# Antibody variants against a MerR family regulator

The target is a bacterial DNA-binding transcriptional regulator of the MerR family. The site is a mostly helical surface that mixes charged and nonpolar side chains.

Target sequence: MTIQEAARRSGLSAHTLRYYERIGLIHSVGRDGSGHRDYAEEDLQWLEFLLKLRTTGMPIADMCRYAELRRMGDHTATERMHMLELHRERVRSRIAELTQDLKVLDYKIDNYRELM

Starting antibody Fv: VH: EVQLVQSGAEVKKPGESLKISCKGSGYNFEVYGIGWVRQMPGKGLEWMGMIFPGSSLIYYSEKFKVQVTISADKSISTAYLQWSSLKASDTAMYYCARVNPSSYGAMDYWGQGTLVTVSS VL: DIVMTQTPLSLSVTPGQPASISCRSSQSFPSSEDNPNLHWYLQKPGQSPQLLIYEVSKRFSGVPDRFSGSGSGTDFTLKISRVEAEDVGVYYCMQPYFWTFTFGQGTKVEIK

Predicted starting complex, target first:
């Protein structure tokens, strides 16, 4: 599929997809007979995963390291798993902080209602 | 407010088992890790390993992974460091510390230490 | 394993003078400046260690602004702009990467 189709399906801009190629997050995207980028379905599945890492707050440098390890093959699977485990602990901690903040907001809102 | 309270000093003989504890309070125990650090007499700090009790993840330093067991009981907010058979070379101060995942593993609050003496 | 090497191992400072402690890793941390993952601890005489600086340059709660951290790649520095008597102790850097944490050997800071 074209870069425009990949952008539409992933929710990314074509500019972002080119940036991801430039920094090594996406590697070896194929070309069609006209020399244009030709994204495969597996490229989109990889992009969807990268988007989850980014939206949950993984730094770009860690994402690049993860992508590099993935290209090296299955012998890096343990290191990649540990990177995701530590990232998950970061996400879990962030969720707990937001949940506690929400409880504080609820208490404040309830207090103001009692003044009414 | 955040406190880590460790079990008291221990005097043991070689070959005995030991389990020391670290109780956390003043925070949500399930969203932080607990790290264990050894300090041999007159020596520096050595990271032994850590546990994330909420997810049951346990990581060991390569040096210590066959020498100790790290565990936790979430219901009482307590982490443990355990030896099945102590050696004289295990004589040291042992600290626990809270590991903050949101700060890239910074150990922000520390226990008071547990002195373990192993001698005949 | 990553080795963290501190220099100097001992430092004798006149009160009010600056001090600087270097920490070098045997392997490069992630290449992005967005991943500043190195922490500094102080162990005062007879006390537990305490967090001083985290993520290379962030001061922990209650740490005076005379303490500052910097660095990238393999080379990191802790600076004390004006050493006070309460600053004596052993300073440790620590790297949190690669699913194992590693302390430097420590730098003992004394008042002359």
């Amino acid at each position: 599929m074209t870069i425009q189709e990949a952008a539409r399906r992933s929710g990314l801009s074509a500019h972002t997809l080119r940036y991801y190629e430039r920094i090594g997050l996406i590697h070896s995207v194929g070309r069609d007979g006209s020399g244009h980028r030709d994204y495969a379905e597996e490229d989109l599945q990889w992009l969807e995963f990268l988007l989850k890492l980014r939206t949950t707050g993984m730094p770009i440098a860690d994402m690049c390291r993860y992508a590099e390890l993935r290209r090296m093959g299955d012998h890096t699977a343990t290191e990649r798993m540990h990177m995701l485990e530590l990232h998950r602990e970061r996400v879990r901690s962030r969720i707990a902080e937001l949940t506690q903040d929400l409880k504080v907001l609820d208490y404040k809102i309830d207090n103001y209602r009692e003044l009414m | 407010e955040v406190q880590l309270v460790q079990s008291g000093a221990e005097v043991k003989k070689p070959g005995e088992s030991l389990k020391i504890s670290c109780k956390g309070s003043g925070y949500n125990f399930e969203v932080y890790g607990i790290g264990w650090v050894r300090q041999m007499p007159g020596k520096g700090l050595e990271w032994m390993g850590m546990i994330f009790p909420g997810s049951s993840l346990i990581y060991y330093s390569e040096k210590f992974k066959v020498q100790v067991t790290i565990s936790a009981d979430k219901s009482i907010s307590t982490a443990y460091l355990q030896w099945s058979s102590l050696k004289a070379s295990d004589t040291a101060m042992y600290y626990c510390a809270r590991v903050n995942p949101s700060s890239y593993g910074a150990m922000d609050y520390w226990g008071q230490g547990t002195l373990v003496t192993v001698s005949s | 394993d990553i080795v963290m090497t501190q220099t100097p191992l001992s430092l004798s400072v006149t009160p009010g003078q600056p001090a600087s402690i270097s920490c070098r890793s045997s392997q490069s941390f992630p290449s992005s400046e967005d991943n500043p993952n190195l922490h500094w601890y102080l162990q005062k005489p007879g006390q537990s260690p305490q967090l001083l600086i985290y993520e290379v340059s962030k001061r922990f709660s209650g740490v005076p602004d005379r303490f500052s951290g910097s660095g990238s790649g393999t080379d990191f520095t802790l600076k004390i702009s004006r050493v006070e008597a309460e600053d004596v102790g052993v300073y440790y850097c620590m790297q949190p990467y690669f699913w194992t944490f590693t302390f430097g050997q420590g730098t003992k800071v004394e008042i002359k």

Every structure and binding effect described here is a computational prediction, not a measurement. Antibody residues are marked HC (heavy chain) or LC (light chain) and numbered sequentially along each chain; unmarked residues belong to the target. Each trial is compared with the parent sequence, the best design up to that point.

## 1. HC S55R/P101R

Is HC S55R/P101R harmful or helpful?

Result: Very harmful, by prediction. In the parent sequence, HC S55 hydrogen-bonds to E89, and HC P101 rests against E89 and S93. The variant cannot be placed reliably on the target, so crowding by two long arginines is only a possible explanation. Both swaps are dropped.

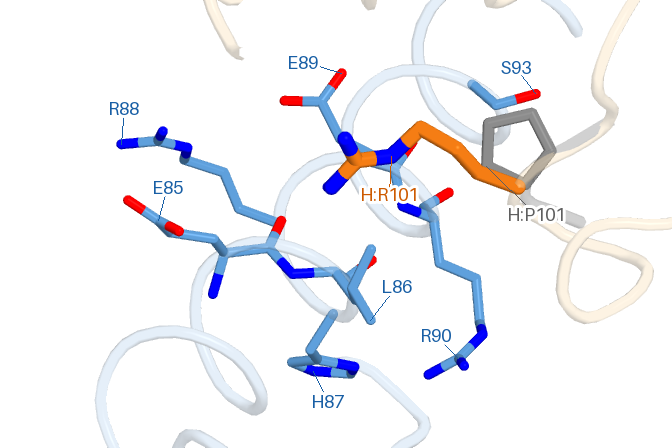
HC P101R, laid onto the earlier pose near E89, R90 and S93, with the old side chain gray, the new one orange and target residues blue. These views use one predicted model apiece and draw its polar contacts as dashes; a bond that most other predictions lack is treated as absent in the text.

## 2. HC P101G/S102R

Would HC P101G/S102R be a gain or a loss for binding?

Result: A large predicted loss. The swaps remove the proline ring that meets E89 and S93 and the serine hydroxyl that bonds to S93. Glycine may loosen CDR-H3 and arginine may not fit, but no dependable pose emerges to show this. Neither swap is kept.

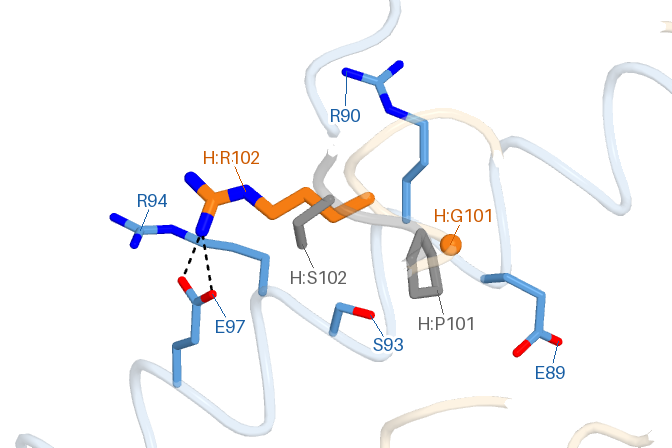
HC P101G/S102R beside E89, S93 and E97.

## 3. LC F98I

LC F98I: good idea or bad idea for binding?

Result: Neither, really; predicted binding holds steady. LC F98 has no consistent target contact here, whereas isoleucine touches M83. That nonpolar contact brings no evident advantage, and the parent sequence stays.

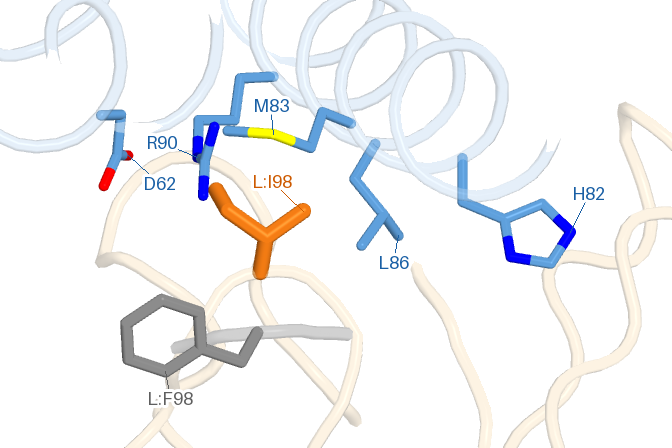
LC F98I near H82, M83 and L86, with the old binder laid onto the new pose.

## 4. HC Y59K/LC W99T

Is the HC Y59K/LC W99T variant a stronger or weaker binder than the parent sequence?

Result: Stronger, as modelled. HC Y59 lies against H82 and L86 and hydrogen-bonds to E85. Lysine gives up L86 but forms a salt bridge with E85 and a hydrogen bond to H82. At LC 99, the smaller threonine keeps tryptophan's contact with H82 and loses E79. Charge pairing or reduced bulk could explain the gain, and both swaps carry forward.

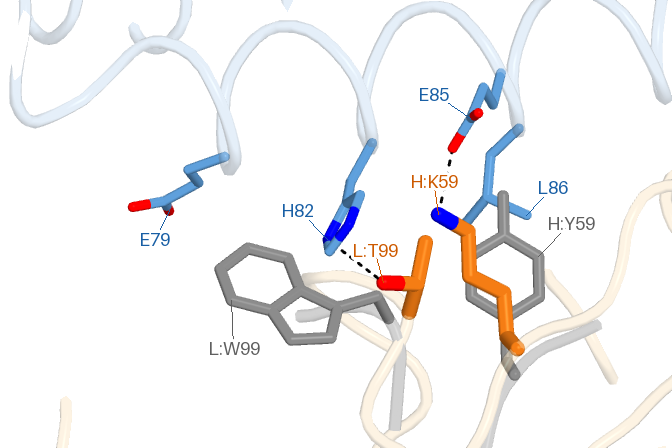
HC Y59K/LC W99T with E79, H82, E85 and L86.

## 5. LC P96L

Would the LC P96L variant bind less well than the parent sequence?

Result: No, it is predicted to bind better. The CDR-L3 proline makes no lasting target contact, while leucine reaches L86, plausibly burying more nonpolar surface. Elsewhere, HC F52 gains contact with L86, HC Y104 with G57 and LC F29 with A61, while HC S55 leaves R92. The swap is kept.

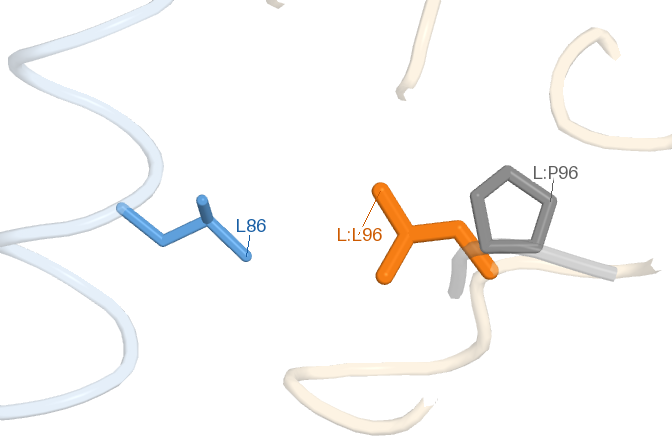
LC P96L beside L86, with the old binder laid onto the new pose.

## 6. HC K59Y/HC G105Y/LC F98I

Is HC K59Y/HC G105Y/LC F98I harmful or helpful?

Result: Helpful, according to the prediction. Where glycine had no steady partner, HC Y105 nestles against L86 and R90 and hydrogen-bonds to the L86 backbone. The restored HC Y59 again meets H82, E85 and L86. LC F98, which by now touches D62, R65, Y66, L69, E79 and M83, becomes an isoleucine touching only E79.

The pose shifts: new hydrogen bonds join HC S55 to R92, the HC P101 backbone to R90, and HC Y104 to D62, as that tyrosine leaves G57 and R90. Filling space beside L86 may help, but no single swap can take the credit. All three carry forward.

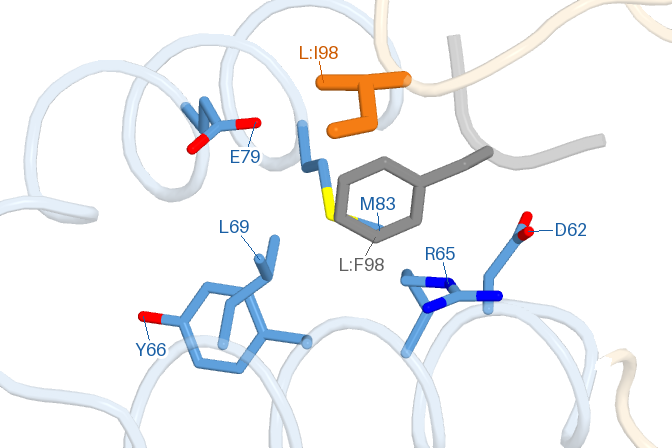
LC F98I with D62, R65, Y66, L69, E79 and M83.

## 7. HC P101D/LC S28Q/LC P36V

Would HC P101D/LC S28Q/LC P36V be a gain or a loss?

Result: A predicted loss. HC D101 hydrogen-bonds to S93 but puts a negative charge close to E89, a likely source of repulsion. The bonds from HC S55 to R92 and HC S102 to S93 disappear. LC Q28 preserves the backbone bond to R65 and LC V36 the contact with P59, so suspicion falls mainly on the aspartate. The parent sequence stays.

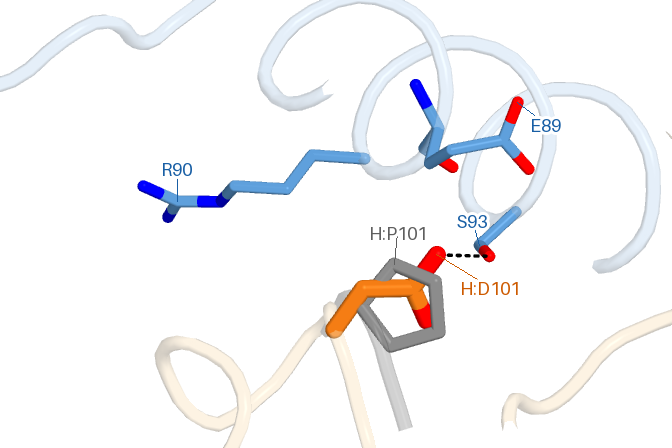
HC P101D beside E89, R90 and S93.

## 8. LC E33F

LC E33F: good idea or bad idea?

Result: Neither; computed binding is about level. The CDR-L1 glutamate hydrogen-bonds to Y19 and touches I60 and A61. Phenylalanine trades that bond for added contact with I23 and C64. Nearby, LC Y97 gains a bond to R65 as LC F29 loses one. The exchanges seem to cancel, and the swap is not kept.

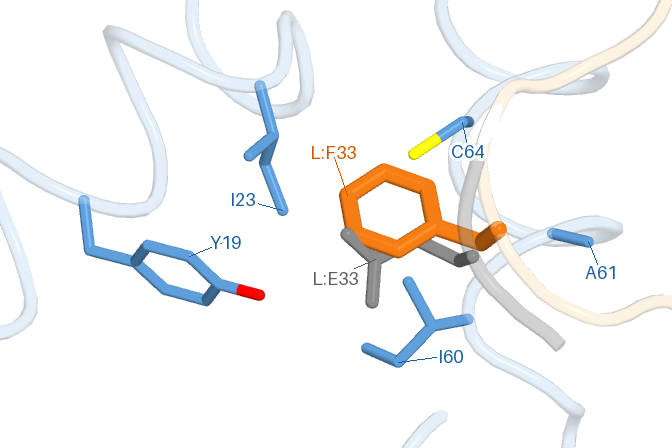
LC E33F among Y19, I23, I60, A61 and C64.

## 9. HC V31I/HC S102Y/LC T99S

Is the HC V31I/HC S102Y/LC T99S variant a stronger or weaker binder?

Result: Neither; it is predicted to be on par with the parent sequence. HC I31 keeps A96 but loses S93. HC Y102 only grazes the helix, giving up serine's hydrogen bonds to S93 and E97. LC S99 loses L86 but adds a bond to H82, which may partly compensate. None of the swaps is retained.

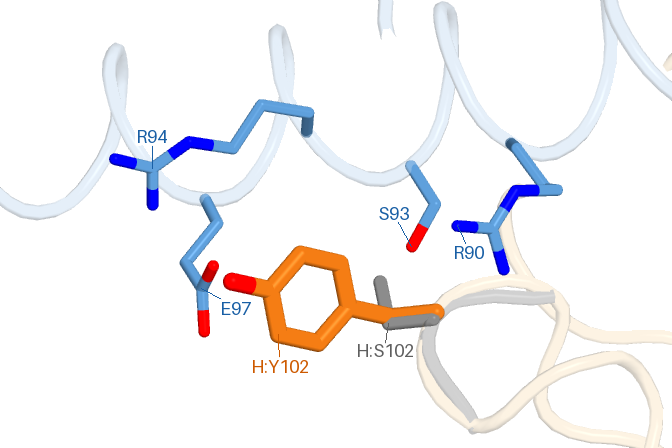
HC S102Y near R90, S93, R94 and E97.

## 10. HC V31Y

Would the HC V31Y variant bind less well than the parent sequence?

Result: No, it is expected to bind about as well. The CDR-H1 valine touches S93 and A96, and tyrosine touches R92 and A96. This edge of the site appears to accept a ring without rewarding it, so valine stays.

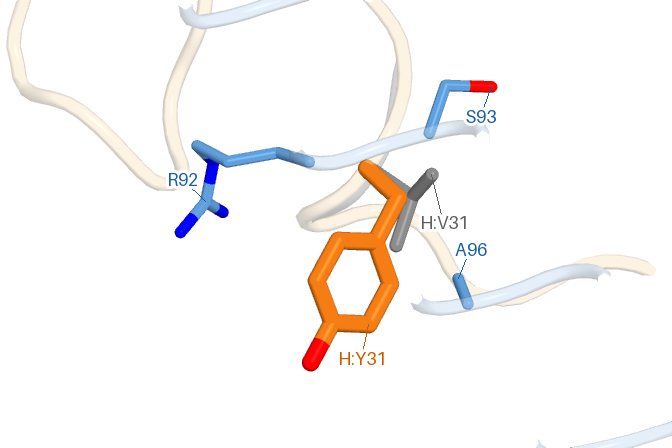
HC V31Y beside R92, S93 and A96.

## 11. HC L57T/HC P101L/LC E33Y

Is HC L57T/HC P101L/LC E33Y harmful or helpful?

Result: Harmful, as computed. HC L57 lies along E85 and E89, whereas the shorter threonine scarcely reaches E89. LC Y33 loses glutamate's contacts with Y19, I60 and A61. HC L101 preserves proline's contacts, although HC S55 loses its bond to R92. Thinner packing in two regions may explain the decline, but the swaps' effects cannot be separated. All are dropped.

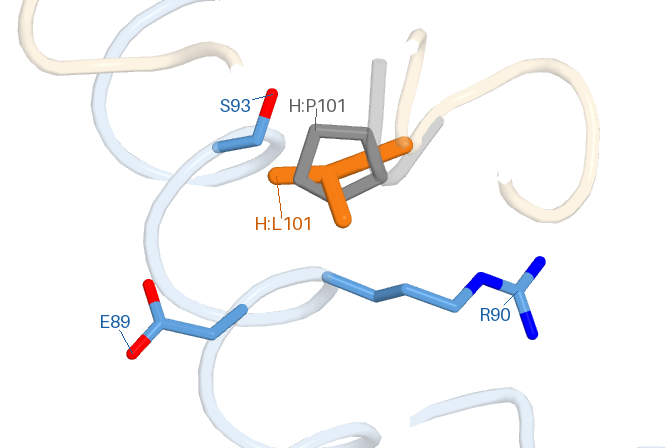
HC P101L with E89, R90 and S93.

## 12. HC Y59D/P101Y

Would HC Y59D/P101Y be a gain or a loss?

Result: A large loss in predicted binding. HC D59 keeps none of tyrosine's contacts with H82, E85 and L86, perhaps because it is short and shares the charge of E85. HC Y101 still touches R90 and S93 but loses E89 and the backbone bond to R90. Hydrogen bonds from HC S55 to R92 and HC S102 to S93 also go. The parent sequence stands.

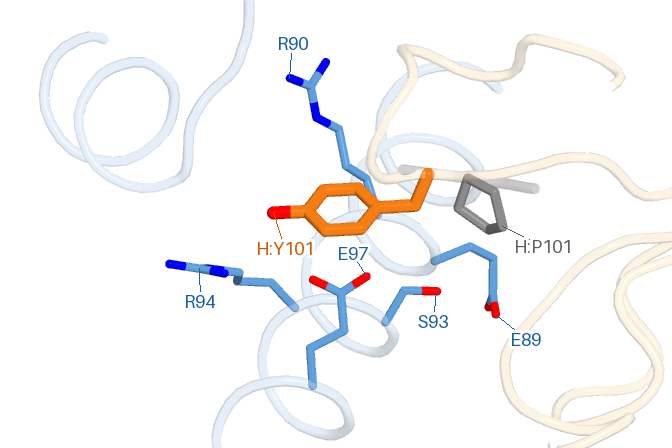
HC P101Y near E89, R90, S93, R94 and E97.

## 13. HC V31S/HC Y105F/LC S31L

HC V31S/HC Y105F/LC S31L: good idea or bad idea?

Result: Neither, really; modelled affinity hardly moves. HC F105 cannot make tyrosine's bond to the L86 backbone, but it still covers L86 and R90 and adds E89, suggesting that the hydroxyl is dispensable. HC S31 lets go of S93 and A96, and LC L31 of A61. New contacts from HC Y104 to R90 and LC P30 to C64 may offset this. The swaps are not kept.

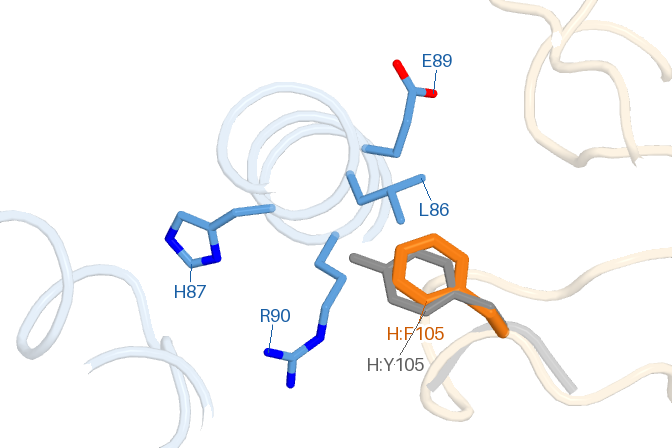
HC Y105F beside L86, H87, E89 and R90.

## 14. HC Y105D/LC S28N/LC T99A

Would the HC Y105D/LC S28N/LC T99A variant bind less well?

Result: No, about as well, by prediction. HC D105 replaces tyrosine's packing and hydrogen bond with a salt bridge to R90, while LC L96 picks up contact with L86, possibly making up for the ring. LC N28 loses the backbone bond to R65, and LC A99 touches H82 and L86 as threonine does. The parent sequence stays.

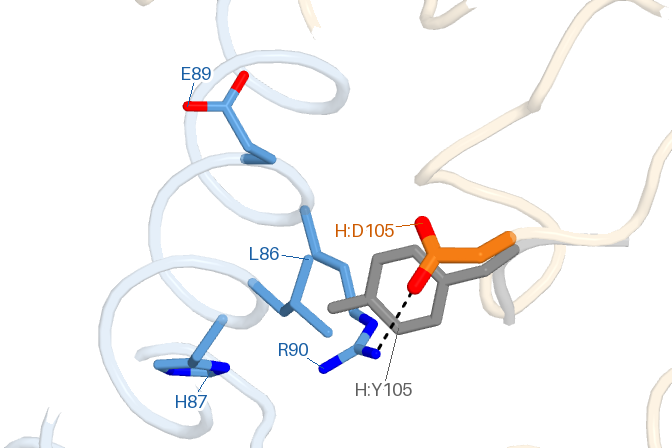
HC Y105D beside L86, H87, E89 and R90.

## What the target wants

The best design comes from trial 6. It carries HC G105Y and LC P96L/F98I/W99T and is predicted to bind far better than the start, with moderate confidence in its modelled interface.

Final sequence: VH: EVQLVQSGAEVKKPGESLKISCKGSGYNFEVYGIGWVRQMPGKGLEWMGMIFPGSSLIYYSEKFKVQVTISADKSISTAYLQWSSLKASDTAMYYCARVNPSSYYAMDYWGQGTLVTVSS VL: DIVMTQTPLSLSVTPGQPASISCRSSQSFPSSEDNPNLHWYLQKPGQSPQLLIYEVSKRFSGVPDRFSGSGSGTDFTLKISRVEAEDVGVYYCMQLYITTFTFGQGTKVEIK

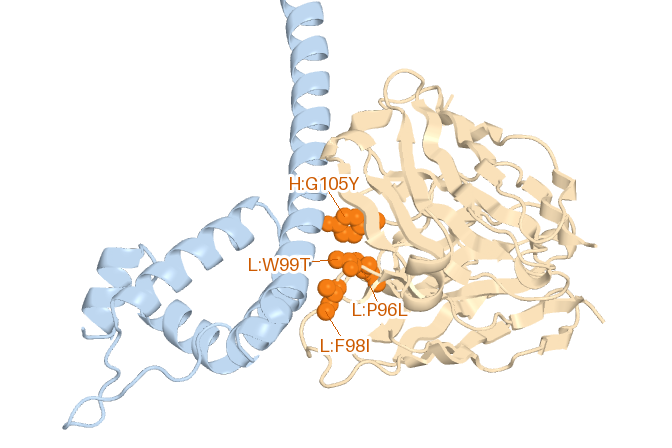
The final complex, with the target pale blue, the binder pale orange and side chains that differ from the start as orange spheres.

The predictions favor nonpolar cover around L86, supplied by HC M50, F52, Y59 and Y105, with hydrogen bonds from HC S55 to E89 and R92 and from HC S102 to S93 and E97. CDR-L1 and HC Y104 hold a second patch spanning P59 to R65. Leucine at LC 96 is the only swap that helps in isolation, although its L86 contact varies between models.

Tyrosine or lysine appears to suit HC 59 opposite E85, and a small side chain suffices at LC 99 beside H82. HC 105 can meet R90 with either a ring or an acid, while HC 31 tolerates a range of sizes.

The predictions also favor keeping proline at HC 101 and, more tentatively, leucine at HC 57. Every variant replacing either fares worse, though always alongside other swaps. They argue against acidic side chains at HC 59 and HC 101, which face the target's E85 and E89.